# A nanobody against a DNA methyltransferase

The target is a 6-O-methylguanine DNA methyltransferase, a DNA repair protein, from the Bacteroidota/Chlorobiota group.

Target sequence: MAGSTSFFEQVWAVVAEIPPGRVTTYGDIAEHLGRRGAARTVGWALNEAVGTGLPCHRVVNRNGELTGRRHFETPHVMEERLRSEGVTFVGPNRVALDEHRWTPGKKNP

Starting sequence of the 123-residue nanobody: EVQLVESGGGVVQPGGSLRLSCAASGFRSVVLKDYWYRQAAGIERELIASIYALGYIKYVDSVKGRFTISRDNSENTMYLQMNSLRAEDTGLYYCASTRIIRRGGKLVMSDYWGQGTLVTVSS

Predicted structure:
Amino acid sequence: MAGSTSFFEQVWAVVAEIPPGRVTTYGDIAEHLGRRGAARTVGWALNEAVGTGLPCHRVVNRNGELTGRRHFETPHVMEERLRSEGVTFVGPNRVALDEHRWTPGKKNP
Amino acid sequence: EVQLVESGGGVVQPGGSLRLSCAASGFRSVVLKDYWYRQAAGIERELIASIYALGYIKYVDSVKGRFTISRDNSENTMYLQMNSLRAEDTGLYYCASTRIIRRGGKLVMSDYWGQGTLVTVSS
Repeated sequence: MAGSTSFFEQVWAVVAEIPPGRVTTYGDIAEHLGRRGAARTVGWALNEAVGTGLPCHRVVNRNGELTGRRHFETPHVMEERLRSEGVTFVGPNRVALDEHRWTPGKKNP
Repeated sequence: EVQLVESGGGVVQPGGSLRLSCAASGFRSVVLKDYWYRQAAGIERELIASIYALGYIKYVDSVKGRFTISRDNSENTMYLQMNSLRAEDTGLYYCASTRIIRRGGKLVMSDYWGQGTLVTVSS
């Protein structure tokens, strides 16, 4: 019955589950939703939801880069929120993805 | 406006079972997370179970193994199966839901609450 739920809406539902201190990637979300290769479209869905309280700041690109940061109140907000949740960085605007990666559909320990 | 309506409350003997339902209606919305709370007399409302849209589920220890939360997306309805009921489970049970709706072209994430359904566990 989920046929009336848009891809954007499915993206938002996935993002809502990302725990604080964890991150996932645009590609991980796209793959989980059965649309491998739709990472750019995932990005568009998230851009629309920034500012709603949905944890859009917890989604990064495949290299851990904060490519969505320009859509927040300032370009520093995304990094500041991630750091406050305990996410560590390996460079400017680049998270330690191996340490913090959350994959949609997997149970948390 | 999104509206939540609980049903299935009633009187049951200790050790018995009840199944609560929470049906959502009104504006089209996207479920992010659904919850069951309960409130005994003189006590603050407590979260007892939750389920995310992806199916991740959490329970408080006092109901774990006895209560089961589930969701039927085709009916826009969430359930709480309550087994092995005890006198301390007596209270008013509320459903709640965190949802995104589009209001005036703008996305809004809000929490919605039902009115509650009474569960009484007594001999």

The site is mostly helical. One stretch of the target presents Glu9, Trp12, Ala13, Val14, Ala16 and Glu17, a hydrophobic strip with a carboxylate at either end. Nearby lie its Glu48 and Ala49, followed by a loop carrying Thr52, Gly53 and Leu54.

The nanobody's CDR1 lies along target Glu9, Trp12 and Ala16, CDR2 covers the Glu17 end, and CDR3 spans Trp12, Glu48 and the loop. Every structure and every effect on binding described here comes from computational prediction, and none is measured. Each mutant is built on, and ranked against, the best design so far, the incumbent.

## The helical face and the loops that meet it

For the Tyr52Arg mutant, predicted binding strength seems level with that of the incumbent, the starting design. In CDR2, Tyr52 rests against target Ala16 and Glu17. Arginine gives up Ala16 but stays against Glu17 and forms a salt bridge with it, while binder Ile100 picks up target Leu54. The new charge pair may simply offset the lost packing, and the mutation is not kept.

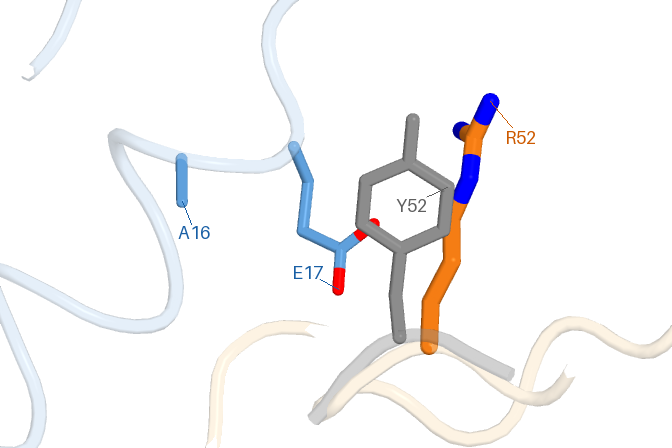
Tyr52Arg beside target Ala16 and Glu17, with the old side chain in gray, the new one in orange and target residues in blue. In every panel, a dashed line is a polar contact in that particular model; the text follows the consensus of the predictions, so the two can differ.

The Leu107Phe mutant is predicted to engage the target less strongly than the incumbent does. This CDR3 leucine fits among target Trp12, Glu48 and Ala49. With phenylalanine the complex cannot be placed reliably, so there are no new contacts to interpret. Both residues are hydrophobic, which points to the size or shape of the ring as the difficulty. Leucine stays.

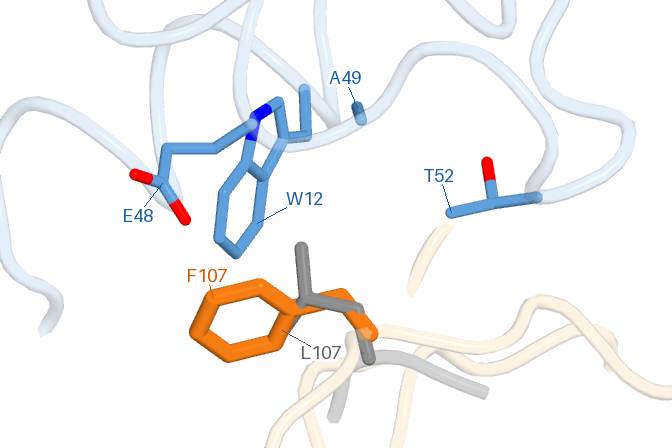
Leu107Phe with target Trp12, Glu48, Ala49 and Thr52.

The binder with Leu32Trp is a far weaker predicted hit than the incumbent. Leu32, in CDR1, lies on target Trp12 and Ala16, a helical turn apart. The mutant has no dependable binding geometry. An indole probably needs more room than this central position offers, so the leucine is retained.

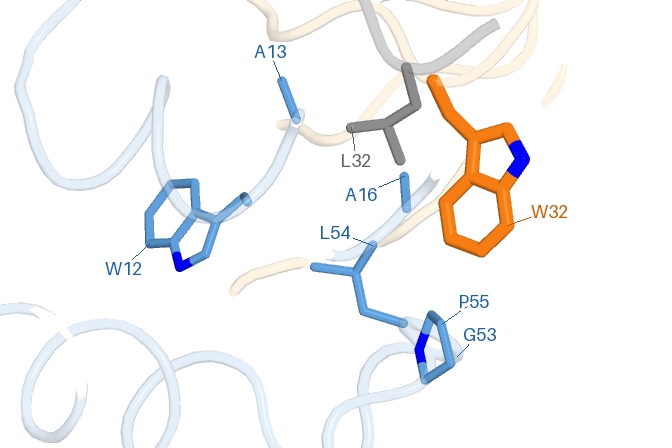
Leu32Trp with target Trp12, Ala13, Ala16 and the loop from Gly53 to Pro55.

For the binder's Leu54Ile mutation, the computed call is binding essentially unchanged. This CDR2 leucine touches target Val14 and makes a backbone hydrogen bond to Glu17. Isoleucine lacks that bond but lies against Ala13, Val14 and Glu17. It looks like an even trade between similarly sized hydrophobic residues, and the incumbent stands.

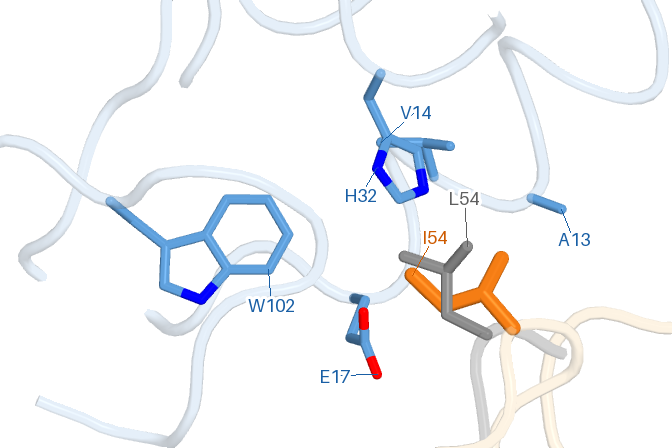
Binder Leu54Ile with target Ala13, Val14, Glu17, His32 and Trp102.

Modelled binding strength for Ile100Tyr seems far lower than for the incumbent. Ile100, in CDR3, sits directly against target Trp12, and with tyrosine no trustworthy arrangement emerges. An aromatic ring can stack on tryptophan when there is space, but here its length and hydroxyl group may be hard to accommodate. The mutation is dropped.

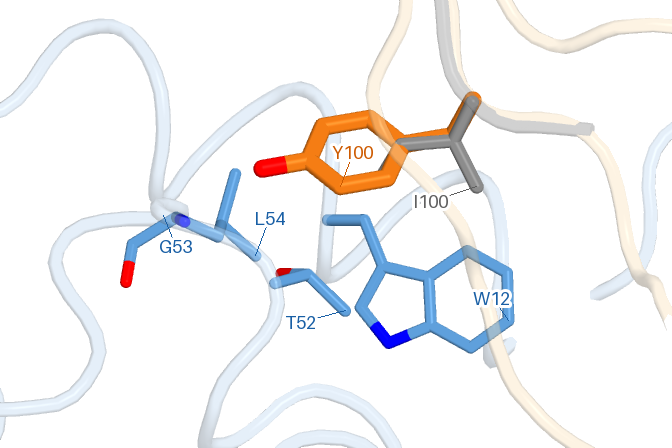
Ile100Tyr laid onto the earlier design's pose, with target Trp12, Thr52, Gly53 and Leu54.

The Gly55Met mutant is expected to engage the target less strongly than the incumbent. Gly55 in CDR2 only grazes target Glu17, and the mutant's placement is uncertain, so the contacts explain little. Glycine permits backbone angles that other residues resist, and the loop may depend on that. It remains in place.

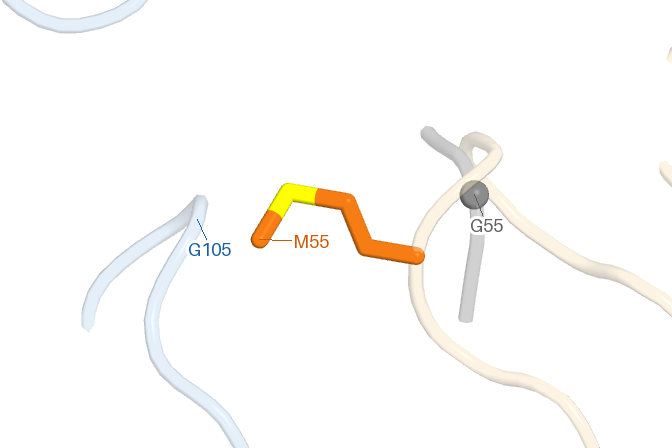
Gly55Met laid onto the earlier design's pose, with target Gly105.

## CDR3 at target Trp12 and Glu48

With Ile100Leu, the binder is a stronger predicted hit than the incumbent. Leucine leans on target Trp12 just as isoleucine does, and the contact changes lie around it. Binder Leu32 gains target Leu54, while binder Leu107 gains target Thr52 and releases Glu48. Moving the branch one carbon away from the backbone plausibly lets the whole hydrophobic cluster settle closer to the target's loop. This mutant becomes the incumbent.

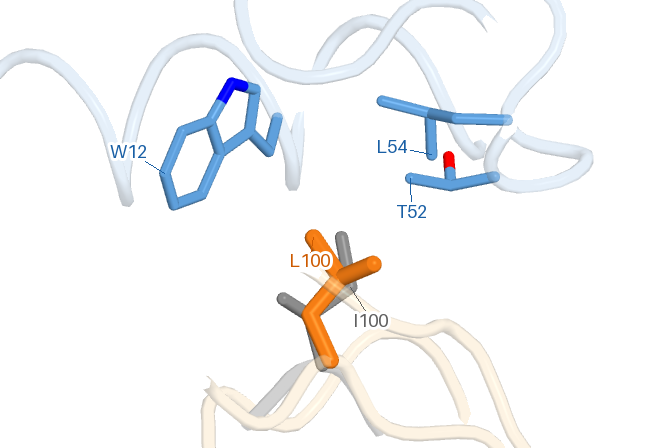
Ile100Leu with target Trp12, Thr52 and Leu54.

For Arg102Pro, the prediction is greatly weakened binding relative to the new incumbent. Arg102 in CDR3 forms a salt bridge with target Glu48, and the proline mutant cannot be positioned with any assurance. Proline both removes the charge and constrains the backbone, and this mutant cannot separate the two effects. Arginine is kept.

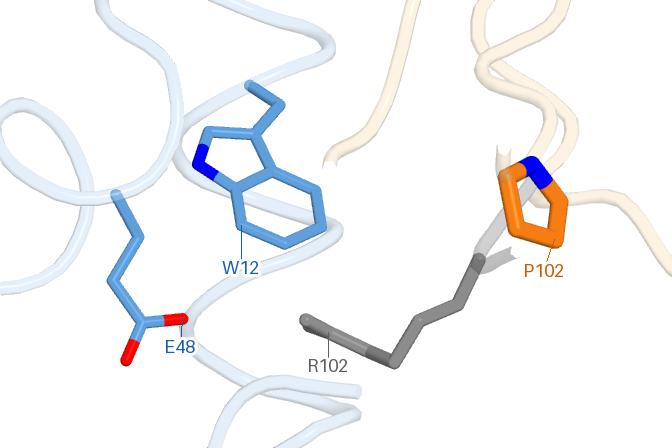
Arg102Pro with target Trp12 and Glu48.

## The flanking glutamates, target Glu9 and Glu17

Predicted binding strength for Arg28Tyr seems higher than for the incumbent. In CDR1, Arg28 makes a salt bridge with target Glu9. Tyrosine instead hydrogen-bonds to that glutamate and also lies against it. Exposed salt bridges compete with water and tie down a flexible side chain, so a stiffer residue offering both a donor and a packing surface may be the better bargain. The incumbent is now Arg28Tyr + Ile100Leu.

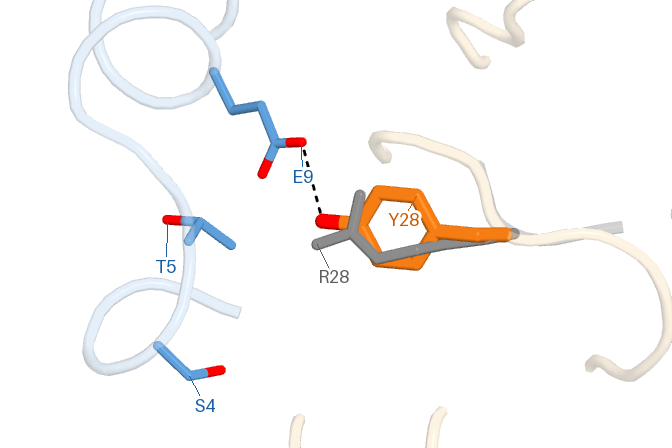
Arg28Tyr with target Ser4, Thr5 and Glu9.

The Tyr52Ala mutant is computed to engage the target about as strongly as the incumbent does. Alanine still reaches target Glu17 but loses Ala16. Elsewhere, binder Lys33 forms a salt bridge with Glu17, and binder Met109 takes over from Leu32 in touching target Leu54. These adjustments may make up for the missing ring. The mutation is not carried forward.

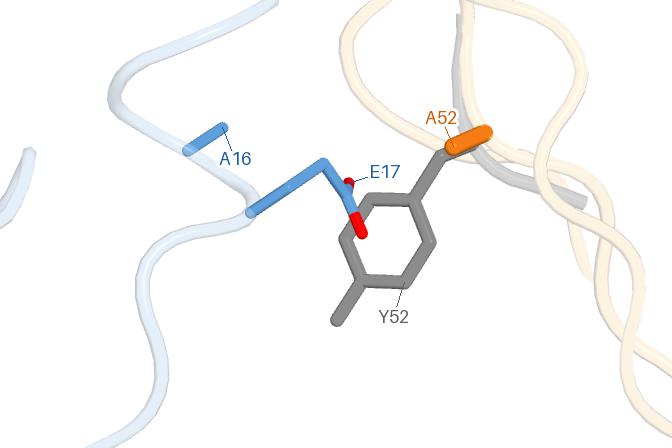
Tyr52Ala with target Ala16 and Glu17.

The binder carrying Val30Arg is a far weaker hit in the prediction. Val30, in CDR1, nestles against target Glu9, whereas the arginine mutant finds no convincing way to sit. A neighbouring carboxylate might seem to invite a positive charge, but valine is already within touching distance, and there may be no room for so long a side chain. Valine stays.

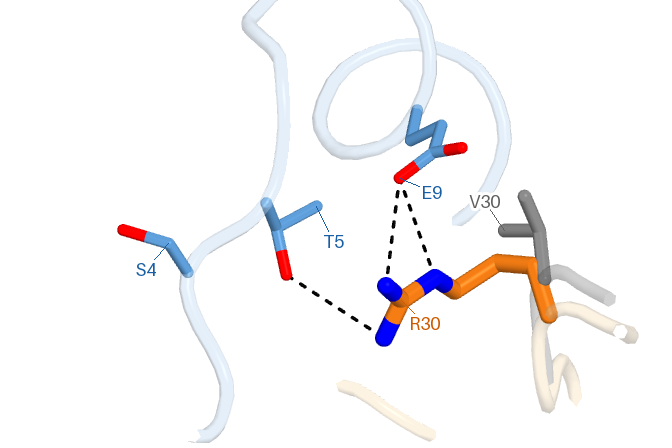
Val30Arg with target Ser4, Thr5 and Glu9.

## Between target Trp12 and Thr52

The computed call on Leu100Gly is binding much weakened relative to the incumbent. Where leucine covers target Trp12, glycine makes no consistent contact, and the nanobody adopts a different pose. Taken with the isoleucine and tyrosine results, this suggests a space that needs filling by a medium-sized aliphatic group. Leu100 is retained.

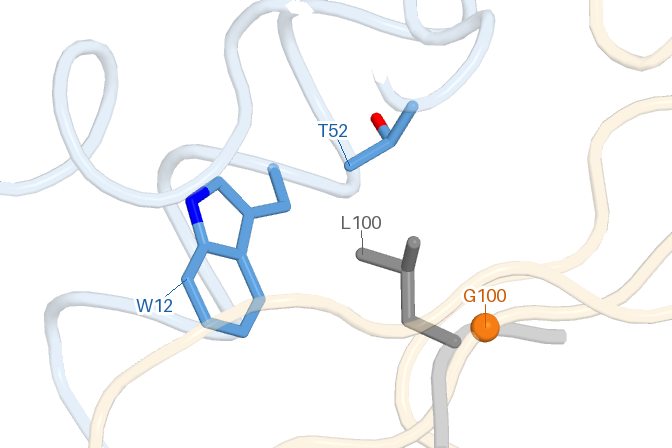
Leu100Gly with target Trp12 and Thr52.

For Leu107Phe, now on the Arg28Tyr + Ile100Leu background, modelled binding strength seems far lower than for the incumbent. Binder Leu107 here contacts target Trp12, Ala49 and Thr52, and phenylalanine again leaves the complex ill defined. The predicted penalty is larger than on the starting design, perhaps because the rearranged cluster has less slack. The incumbent is unchanged.

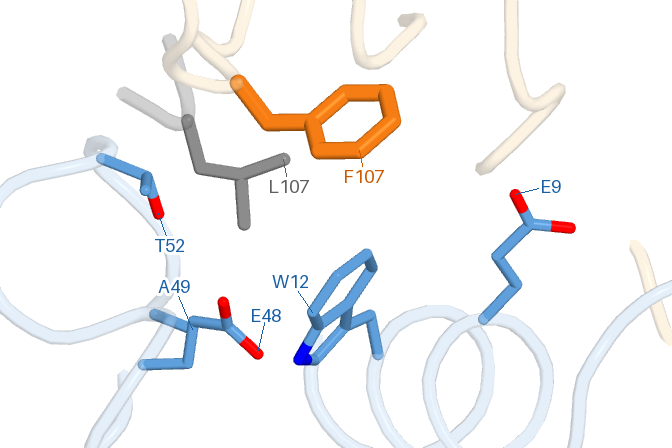
Leu107Phe with target Glu9, Trp12, Glu48, Ala49 and Thr52.

## CDR2 around target Glu17

The Tyr52Ser mutant is predicted to engage the target about as strongly as the incumbent. Serine keeps the contact with target Glu17 and loses Ala16. Binder Leu54 and Tyr56 close in on Glu17, and Tyr56 hydrogen-bonds to the backbone of target Gly105, but binder Leu32 comes off target Trp12. The gains and losses appear to cancel, and Tyr52 stays.

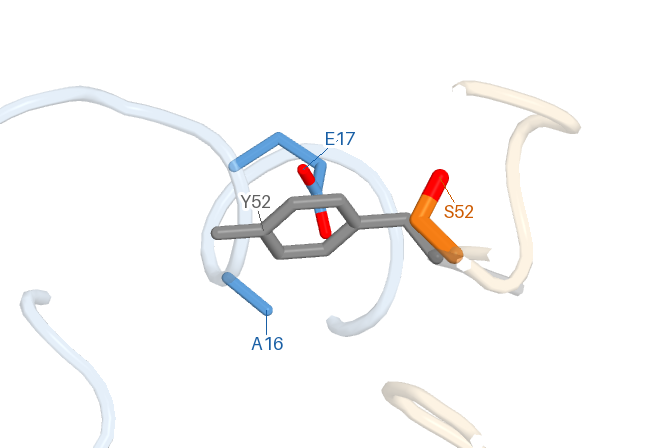
Tyr52Ser with target Ala16 and Glu17.

The binder with Tyr56Asn is a stronger computed hit than the incumbent. Tyr56 in CDR2 hardly meets target Glu17, whereas asparagine hydrogen-bonds to it. The shorter side chain seems to put its amide donor at a suitable distance from the carboxylate, turning a glancing contact into a specific one. The mutation joins the incumbent.

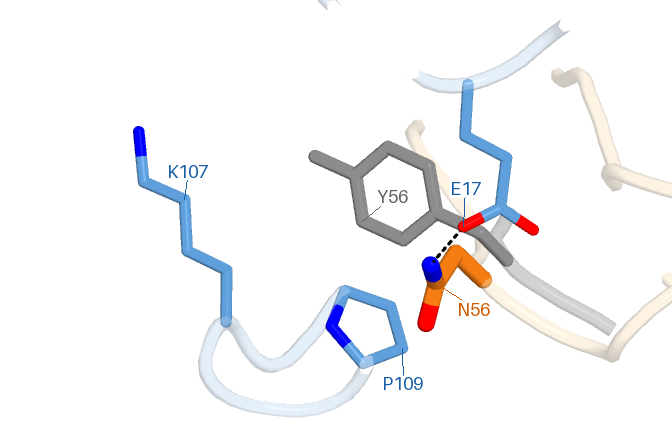
Tyr56Asn with target Glu17, Lys107 and Pro109.

For Tyr52Gly, predicted binding is weakened relative to that incumbent. Tyrosine's packing against target Ala16 and Glu17 dwindles to a faint brush with Glu17. Arginine, alanine and serine all maintain contact with that glutamate, so the position may need some side chain without needing a ring. Glycine could also loosen CDR2, and it alone is tested alongside Asn56, so the cause is uncertain. The mutation is set aside.

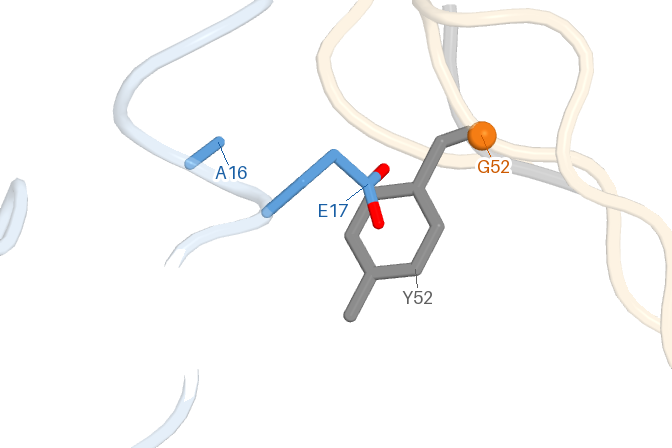
Tyr52Gly with target Ala16 and Glu17.

## The interface as a whole

The highest-ranked design in the series is Arg28Tyr + Tyr56Asn + Ile100Leu. It is predicted to bind far better than the starting nanobody, and its interface is modelled with confidence.

Its sequence: EVQLVESGGGVVQPGGSLRLSCAASGFYSVVLKDYWYRQAAGIERELIASIYALGNIKYVDSVKGRFTISRDNSENTMYLQMNSLRAEDTGLYYCASTRLIRRGGKLVMSDYWGQGTLVTVSS

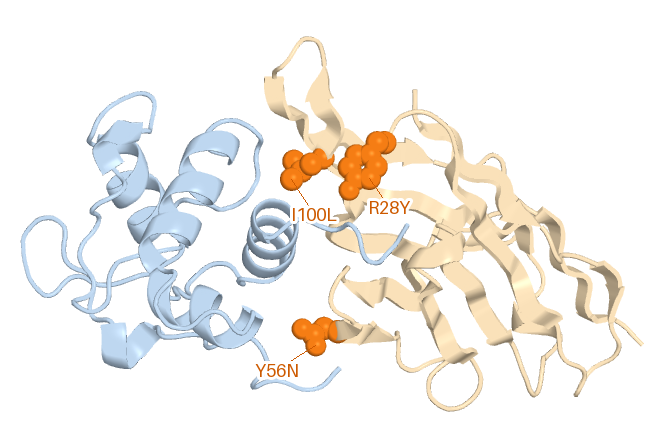
The whole final complex, with the target in pale blue, the binder in pale orange and the side chains that differ from the start as orange spheres.

The predictions favor a closely fitted aliphatic cluster around target Trp12, made of leucines at binder positions 32, 100 and 107. Shape appears to matter as much as hydrophobicity, since leucine outranks even isoleucine at 100. Binder Met109 extends this surface onto target Thr52 and Gly53, although no mutant tests it.

Around that core, they favor a suitable partner for each of the contacted glutamates. Target Glu9 takes tyrosine at binder position 28 and a compact valine at 30, Glu17 takes a short hydrogen-bond donor, asparagine, at 56, and Glu48 pairs with arginine at 102. There is more latitude at binder position 54, where leucine and isoleucine rank alike, and at 52, where tyrosine, arginine, alanine and serine do.

The changes to avoid, on these predictions, are aromatic rings in the leucine cluster, arginine at 30, proline at 102, methionine in place of Gly55, and glycine at 52 or, above all, at 100.